Mutating a minibinder against a Flavobacteriaceae four helix bundle protein

The target, a four helix bundle protein from Flavobacteriaceae (possibly one domain of it): MFSYEKLNVWQKARELSVKIYKSTKDFSSEEKFGLTSQMRRAAVSISSNIAEGTGRHSFKDKARFTEIAYSSALELLNQLILSKDLEFLSYEI

The starting binder, 88 residues long: QENLKDAAEILAALEEAEKGIDQFQEEQKELEKKLDEFQKKIVDVKDKEELEKLYDELVKNQDKVFKPIREELAKLLDAIIAFIERAQ

The predicted pose of the binder on its target:
């Protein structure tokens, strides 16, 4: 078991990636051009950069990958808000 | 009313995330100074117990920096997951 697999934040990032792939499965490529791939990339980037940071020796590298993971989460949230505004995600009220 | 709660929760998560990254960047600078001091100290250390104490202090200082930002990221991820679950 890799050390990052014990991190609660990594486990949540893994769960989020699965949910993003499922949530974007039915986005039409004609109407949602580019957004599906961007959201999936951002989601995978969160867990990937958490894992990469735990494998680094230098503090500067660990910090850089942690910041990238954090920025990827913010990017994904922005894309989710946009998906709601464009009605690619539906809500029951 | 449900949409207003969701927006407020998302905005709160964004504000906490921005504060978290800013705090992390400031703490990075302080930790870099402590790493430089550690490197200078270990050059002269011959005692195994003193070296182990210095290493333990370094690990403790790194944890002080990384644990809070990981916790804030986990909270942000929870908010994002909750957002997705309400959309399904």
């Amino acid at each position: 078991m890799f050390s990052y697999e014990k991190l609660n934040v990594w486990q949540k990032a893994r769960e989020l990636s699965v949910k993003i792939y499922k949530s974007t499965k039915d986005f039409s490529s004609e109407e949602k051009f580019g957004l599906t791939s961007q959201m999936r990339r951002a989601a995978v980037s969160i867990s990937s950069n958490i894992a990469e940071g735990t494998g680094r020796h230098s503090f500067k590298d660990k910090a850089r990958f942690t910041e990238i993971a954090y920025s990827s989460a913010l990017e994904l949230l922005n894309q989710l808000i946009l998906s709601k505004d464009l009605e690619f995600l539906s809500y029951e009220i | 009313q449900e949409n207003l709660k969701d927006a407020a929760e998302i905005l709160a998560a964004l504000e906490e995330a921005e504060k978290g990254i800013d705090q992390f960047q400031e703490e990075q600078k302080e930790l870099e100074k402590k790493l430089d001091e550690f490197q200078k100290k270990i050059v002269d250390v011959k005692d195994k117990e003193e070296l182990e104490k210095l290493y333990d202090e370094l690990v403790k200082n790194q944890d002080k920096v990384f644990k809070p930002i990981r916790e804030e990221l986990a909270k942000l991820l929870d908010a994002i997951i909750a957002f997705i679950e309400r959309a399904q």

The site is a mostly helical surface. Target Phe59 lies at one end, Tyr70 near the middle, and a hydrophobic patch around Leu16, Leu77 and Leu80 toward the other end, bordered by lysines. The binder lays two helices along it. Every structure and binding effect here is computed, and none is measured by experiment.

Each candidate is compared with the parent sequence, meaning the best design so far.

1. Q: What comes of changing binder glycine 20 to serine, phenylalanine 24 to serine and glutamate 72 to valine? A: Predicted affinity falls, and the parent sequence stays. Phe24, on the first helix, had rested against target Ala63, Thr66 and Glu67, while Glu72 and, marginally, Gly20 met target Tyr70. The new complex cannot be modelled reliably. Losing the aromatic ring is a plausible cause, but the three mutations are not separated.

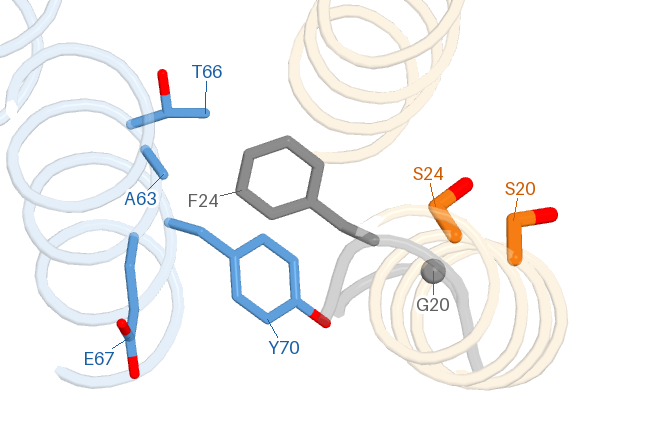
Binder phenylalanine 24 to serine and glycine 20 to serine (old side chains gray, new orange), with target Ala63, Thr66, Glu67 and Tyr70 in blue. Each close-up shows one of several predicted models, with close polar atoms joined by dashes; a bond that most other predictions lack is treated as absent in the text.

2. Q: How does binder phenylalanine 24 to tyrosine fare? A: Predicted affinity falls, so Phe24 remains. Tyrosine keeps target Ala63 and Glu67 and hydrogen bonds to the Ala63 backbone, but loses Thr66. Accommodating the hydroxyl may pull the ring out of its preferred position.

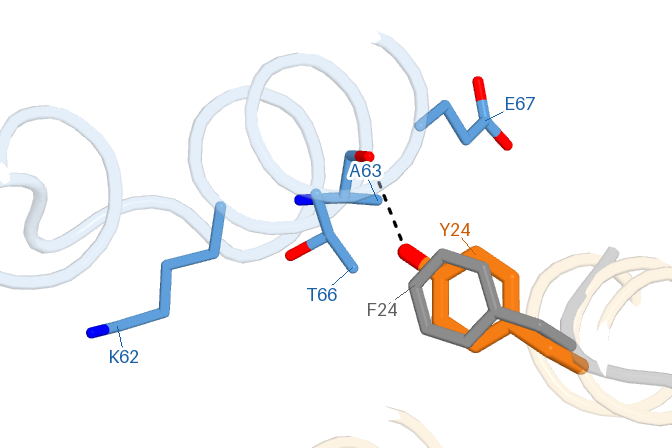
Binder phenylalanine 24 to tyrosine, beside target Lys62, Ala63, Thr66 and Glu67.

3. Q: What about binder glutamine 62 to alanine, on the second helix? A: Predicted affinity rises, and this becomes the parent sequence. Glutamine had no lasting target contact, whereas alanine sits against target Phe59. Binder Leu58 also reaches that ring, and binder Glu32 gains a hydrogen bond to the target Lys60 backbone. A small nonpolar side chain probably lets this end settle closer.

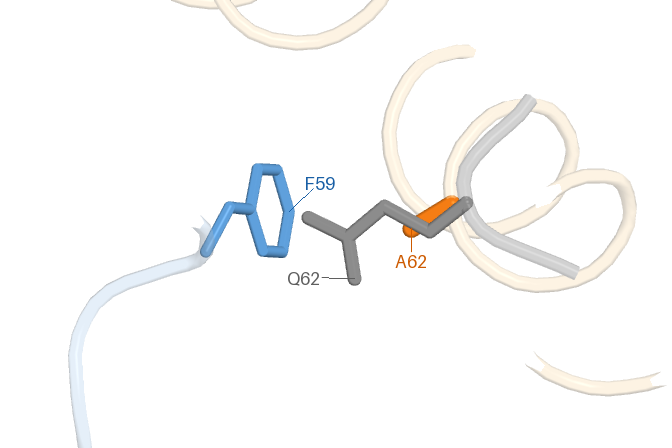
Binder glutamine 62 to alanine, next to target Phe59.

4. Q: What does binder leucine 73 to phenylalanine do? A: Predicted affinity falls, and leucine stays. Mid-interface, Leu73 touches target Val9, Ile50 and Tyr70. Phenylalanine adds target Ile46, Ala69 and Ala73, but binder Leu76 loses its own contact with Ala73. Reaching more residues may come at the cost of a poorer fit.

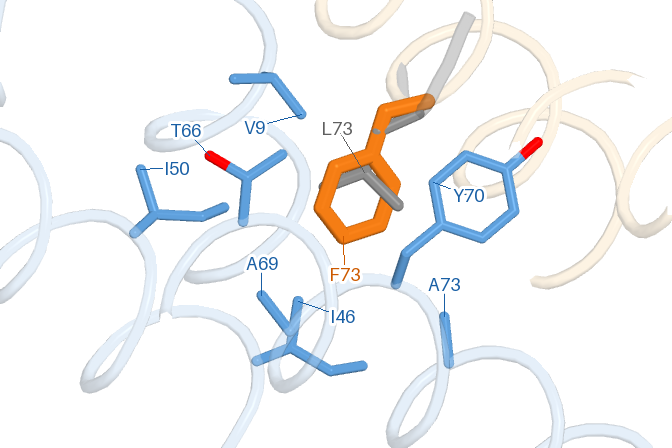
Binder leucine 73 to phenylalanine, among target Val9, Ile46, Ile50, Ala69, Tyr70 and Ala73.

5. Q: What follows from binder leucine 14 to lysine, isoleucine 21 to leucine and glutamate 72 to serine? A: Predicted affinity rises, and all three carry forward. Lys14 preserves the packing against target Leu77 and adds a hydrogen bond to Asn78, as its long chain and polar tip allow. Leu21 meets target Glu67 and Tyr70, just as isoleucine did. Where Glu72 only grazed target Tyr70, Ser72 rests against it and forms a hydrogen bond. The new polar contacts may help, though no single mutation can take the credit.

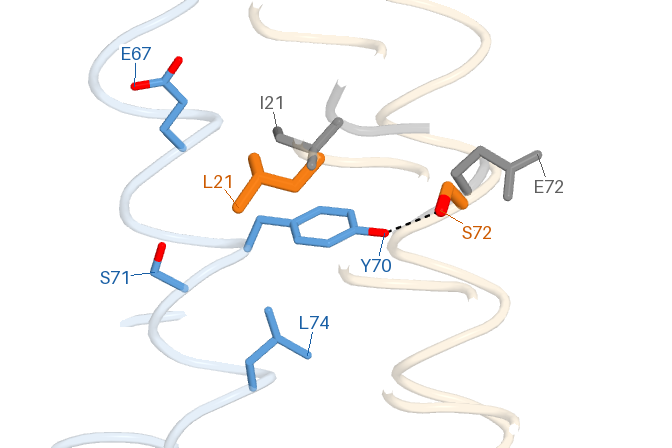
Binder isoleucine 21 to leucine and glutamate 72 to serine, with target Glu67, Tyr70, Ser71 and Leu74.

6. Q: How does binder phenylalanine 66 to leucine compare? A: Predicted affinity falls sharply, leaving the parent sequence in place. Either side chain touches target Phe59, Lys62 and Ala63. With leucine, however, binder Leu58 loses target Phe59 and binder Phe24 loses target Thr66, although other contacts appear. The broad ring may support surrounding packing in a way leucine cannot.

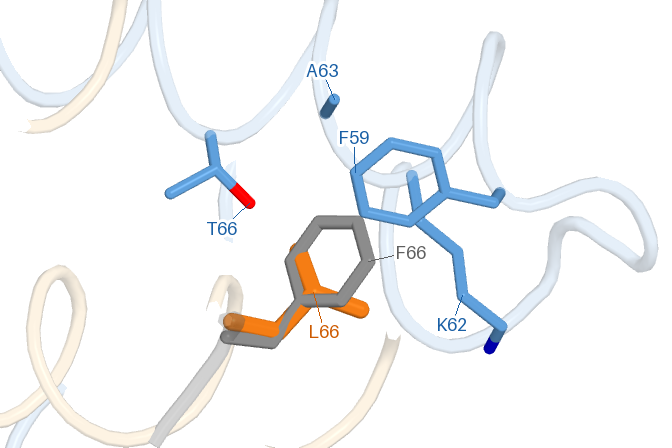
Binder phenylalanine 66 to leucine, with target Phe59, Lys62, Ala63 and Thr66.

7. Q: What happens with binder arginine 70 to valine, leucine 77 to asparagine and isoleucine 80 to valine? A: There is a large fall in predicted affinity, and none is kept. Val70 touches target Val9 and removes a positive charge near target Lys62. Val80 trades target Ala73 for Leu76 and Leu80. Binder Leu77 had nestled against target Lys12, Ala13 and Ile46, but asparagine meets only Leu16. A polar amide in this largely hydrophobic spot is a likely cost, though it is not tested alone.

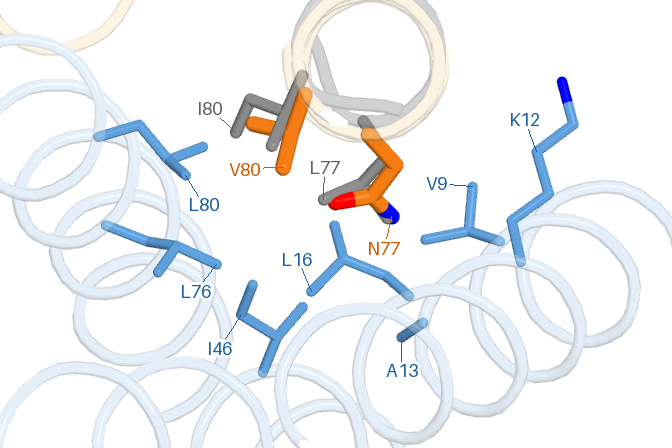
Binder leucine 77 to asparagine and isoleucine 80 to valine, with target Lys12, Ala13, Leu16, Ile46, Leu76 and Leu80.

8. Q: And binder isoleucine 80 to methionine? A: Predicted affinity rises, giving a new parent sequence. Methionine retains isoleucine's contacts with target Leu16, Ala73 and Leu77, and extends to target Leu76 and Leu80. Its longer, flexible chain seems to fill this leucine-lined patch more completely.

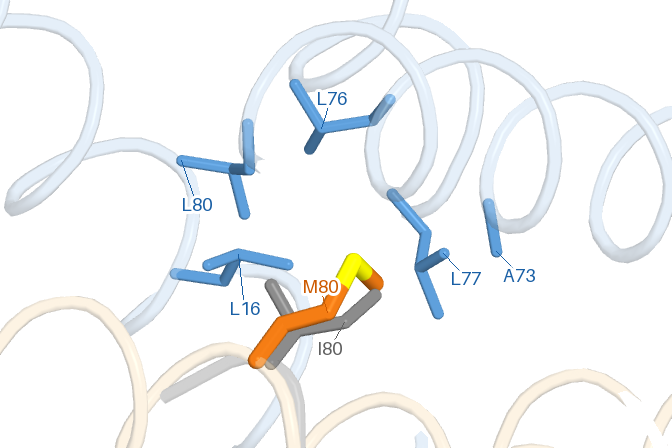
Binder isoleucine 80 to methionine, among target Leu16, Ala73, Leu76, Leu77 and Leu80.

9. Q: What is the effect of binder asparagine 3 to serine? A: Predicted affinity holds about level, so Asn3 stays. Near the start of the first helix, asparagine has no stable partner on the target, and serine only brushes target Lys84. Little appears to be at stake here.

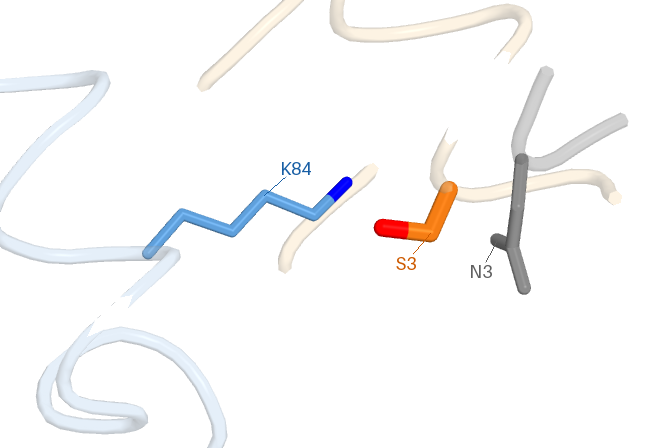
Binder asparagine 3 to serine, near target Lys84.

10. Q: With Met80 in the binder, what does phenylalanine 66 to leucine do? A: Again predicted affinity falls steeply, and Phe66 is retained. Leucine still meets target Phe59, Lys62 and Ala63, but binder Leu58 leaves Phe59, and binder Phe24 loses target Thr66 and Glu67. The repeat strengthens the inference that the ring organizes its neighbors.

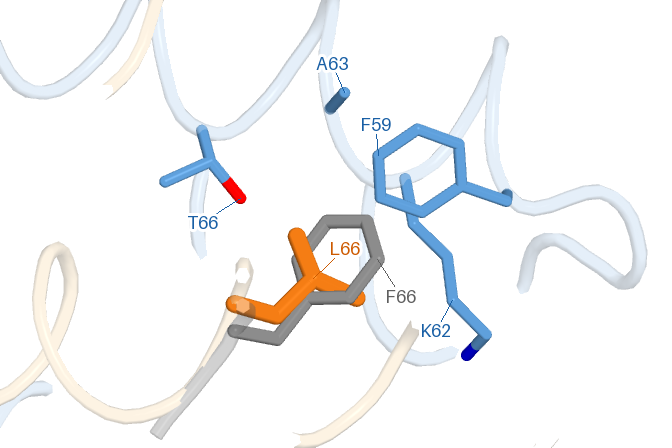
Binder phenylalanine 66 to leucine, beside target Phe59, Lys62, Ala63 and Thr66.

11. Q: How does a candidate with isoleucine 10 to leucine, aspartate 56 to glutamine and arginine 70 to aspartate fare? A: Predicted affinity is essentially unchanged, and the parent sequence stands. Binder position 10 keeps target Leu77 and Ile81, and position 56 stays off the interface. Asp70 keeps target Val9 and adds Glu5 and a salt bridge to Lys6. Losses elsewhere, including binder Lys14's hydrogen bond to target Asn78, may offset that gain.

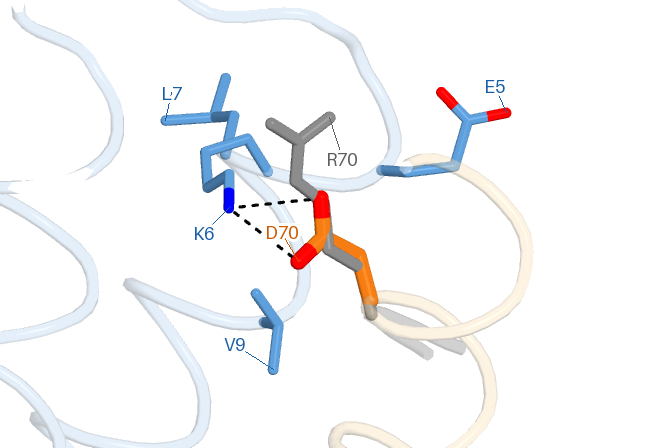
Binder arginine 70 to aspartate, with target Glu5, Lys6, Leu7 and Val9.

12. Q: What about binder phenylalanine 24 to tryptophan? A: Predicted affinity falls a long way, and the mutation is dropped. Tryptophan touches the same target residues, Ala63, Thr66 and Glu67, while binder Leu31 loses target Phe59. The contacts hardly explain so large a fall, but together with the tyrosine result it suggests a space closely fitted to phenylalanine.

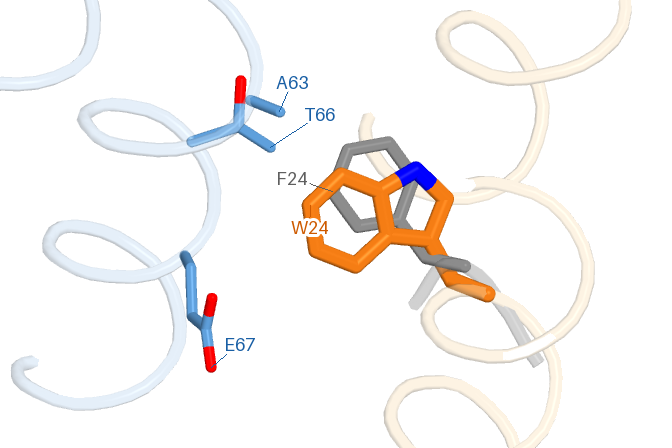
Binder phenylalanine 24 to tryptophan, against target Ala63, Thr66 and Glu67.

13. Q: What does binder leucine 11 to isoleucine do? A: Predicted affinity barely moves, and Leu11 stays. Its faint contact with target Ile81 disappears with isoleucine and probably contributes little.

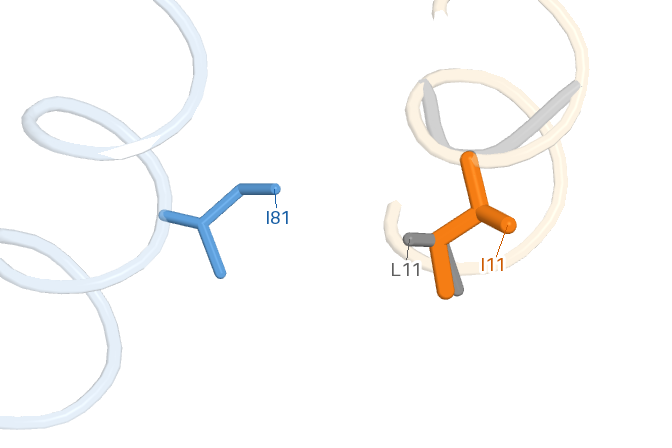
Binder leucine 11 to isoleucine, near target Ile81.

14. Q: What comes of binder isoleucine 10 to leucine, leucine 21 to phenylalanine and leucine 73 to lysine? A: The candidate's predicted affinity falls, and it is set aside. Leu10 keeps target Leu77 and Ile81, and Phe21 touches target Glu67 as well as Tyr70. Lys73 retains leucine's partners and adds a backbone hydrogen bond to target Tyr70, but binder Ser72 stops packing against that ring. A charge beside target Val9 and Ile50 may be costly, though the bulkier Phe21 could also be responsible.

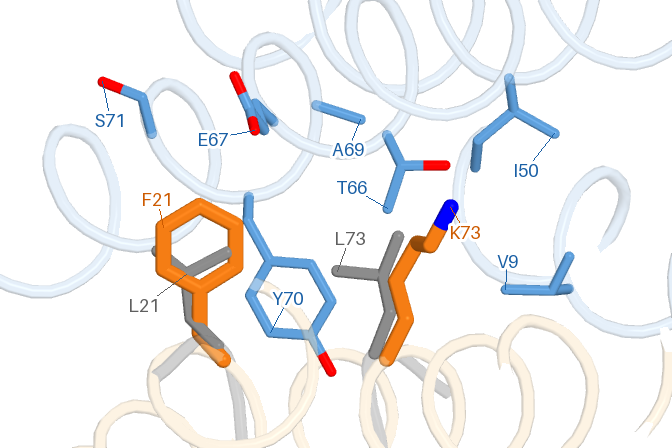
Binder leucine 73 to lysine and leucine 21 to phenylalanine, with target Val9, Ile50, Glu67 and Tyr70.

15. Q: How does binder glutamate 85 to aspartate compare? A: Predicted affinity stays about the same, so Glu85 remains. Near the end of the second helix, glutamate lies along target Lys19 and forms a salt bridge with it, close to the like-charged target Glu15. The shorter aspartate keeps the bridge but sheds both the packing and the possible repulsion.

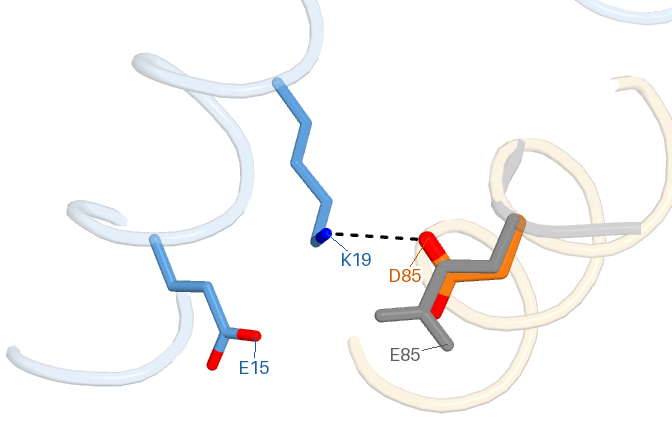
Binder glutamate 85 to aspartate, with target Glu15 and Lys19.

16. Q: And binder glutamate 85 to histidine? A: Once more predicted affinity is about level, and the parent sequence stands. Histidine makes no lasting target contact, so even the salt bridge to target Lys19 is gone. That pairing at the rim appears to bring little net benefit.

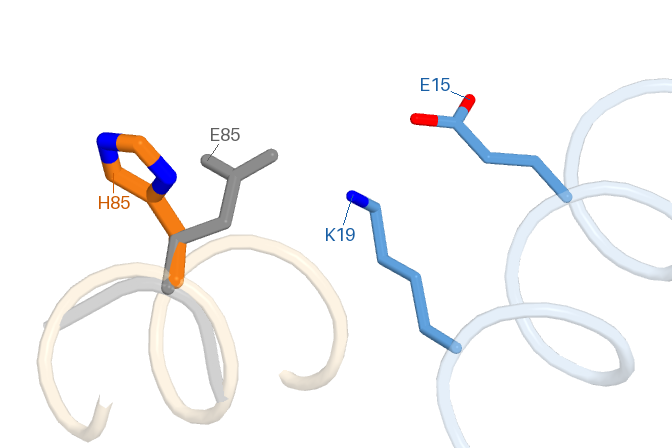
Binder glutamate 85 to histidine, with target Glu15 and Lys19.

17. Q: What happens with binder glutamate 32 to glutamine? A: No clear shift in predicted affinity follows, and Glu32 is kept. Its hydrogen bond to the target Lys60 backbone gives way to a glancing contact, suggesting that this bond was not the main benefit of Ala62 in candidate 3.

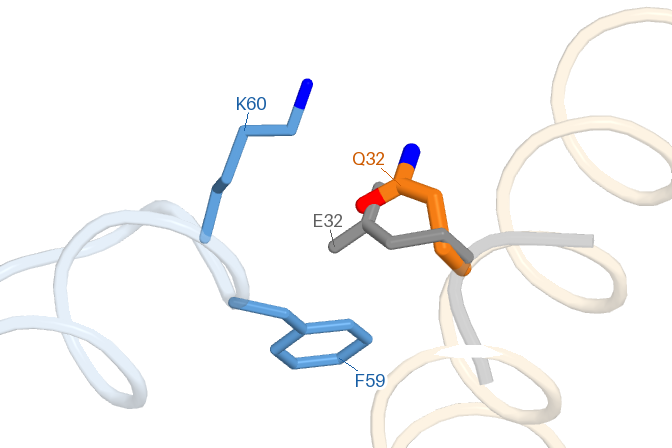
Binder glutamate 32 to glutamine, near target Phe59 and Lys60.

The best design is candidate 8, which carries leucine 14 to lysine, isoleucine 21 to leucine, glutamine 62 to alanine, glutamate 72 to serine and isoleucine 80 to methionine. Its predicted affinity is far above that of the starting binder, and its interface is modelled with confidence.

Its sequence: QENLKDAAEILAAKEEAEKGLDQFQEEQKELEKKLDEFQKKIVDVKDKEELEKLYDELVKNADKVFKPIRESLAKLLDAMIAFIERAQ

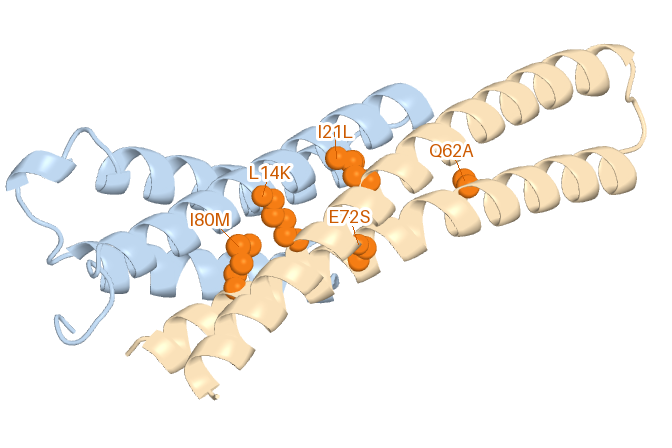
The final complex, with the target pale blue, the binder pale orange and the side chains that differ from the start as orange spheres.

What does this target want from a binder? The predictions favor closely fitted nonpolar side chains along the site. Around target Phe59 and Ala63, that means phenylalanine at binder positions 24 and 66 and a small alanine at 62. Farther along, they favor binder Leu73, Met80 and probably Leu77. Binder Lys14, Leu21 and Ser72 are favored as a set, with hydrogen bonds to target Asn78 and Tyr70. The mutations tried at binder positions 3, 11, 32 and 85 make little difference.

The predictions argue against tyrosine or tryptophan at binder position 24, leucine at 66 and phenylalanine at 73. Serine at 24, lysine at 73 and asparagine at 77 also look worth avoiding, though each appears only alongside other mutations. An added hydrogen bond or a longer reach is not expected to pay when it disturbs the hydrophobic fit.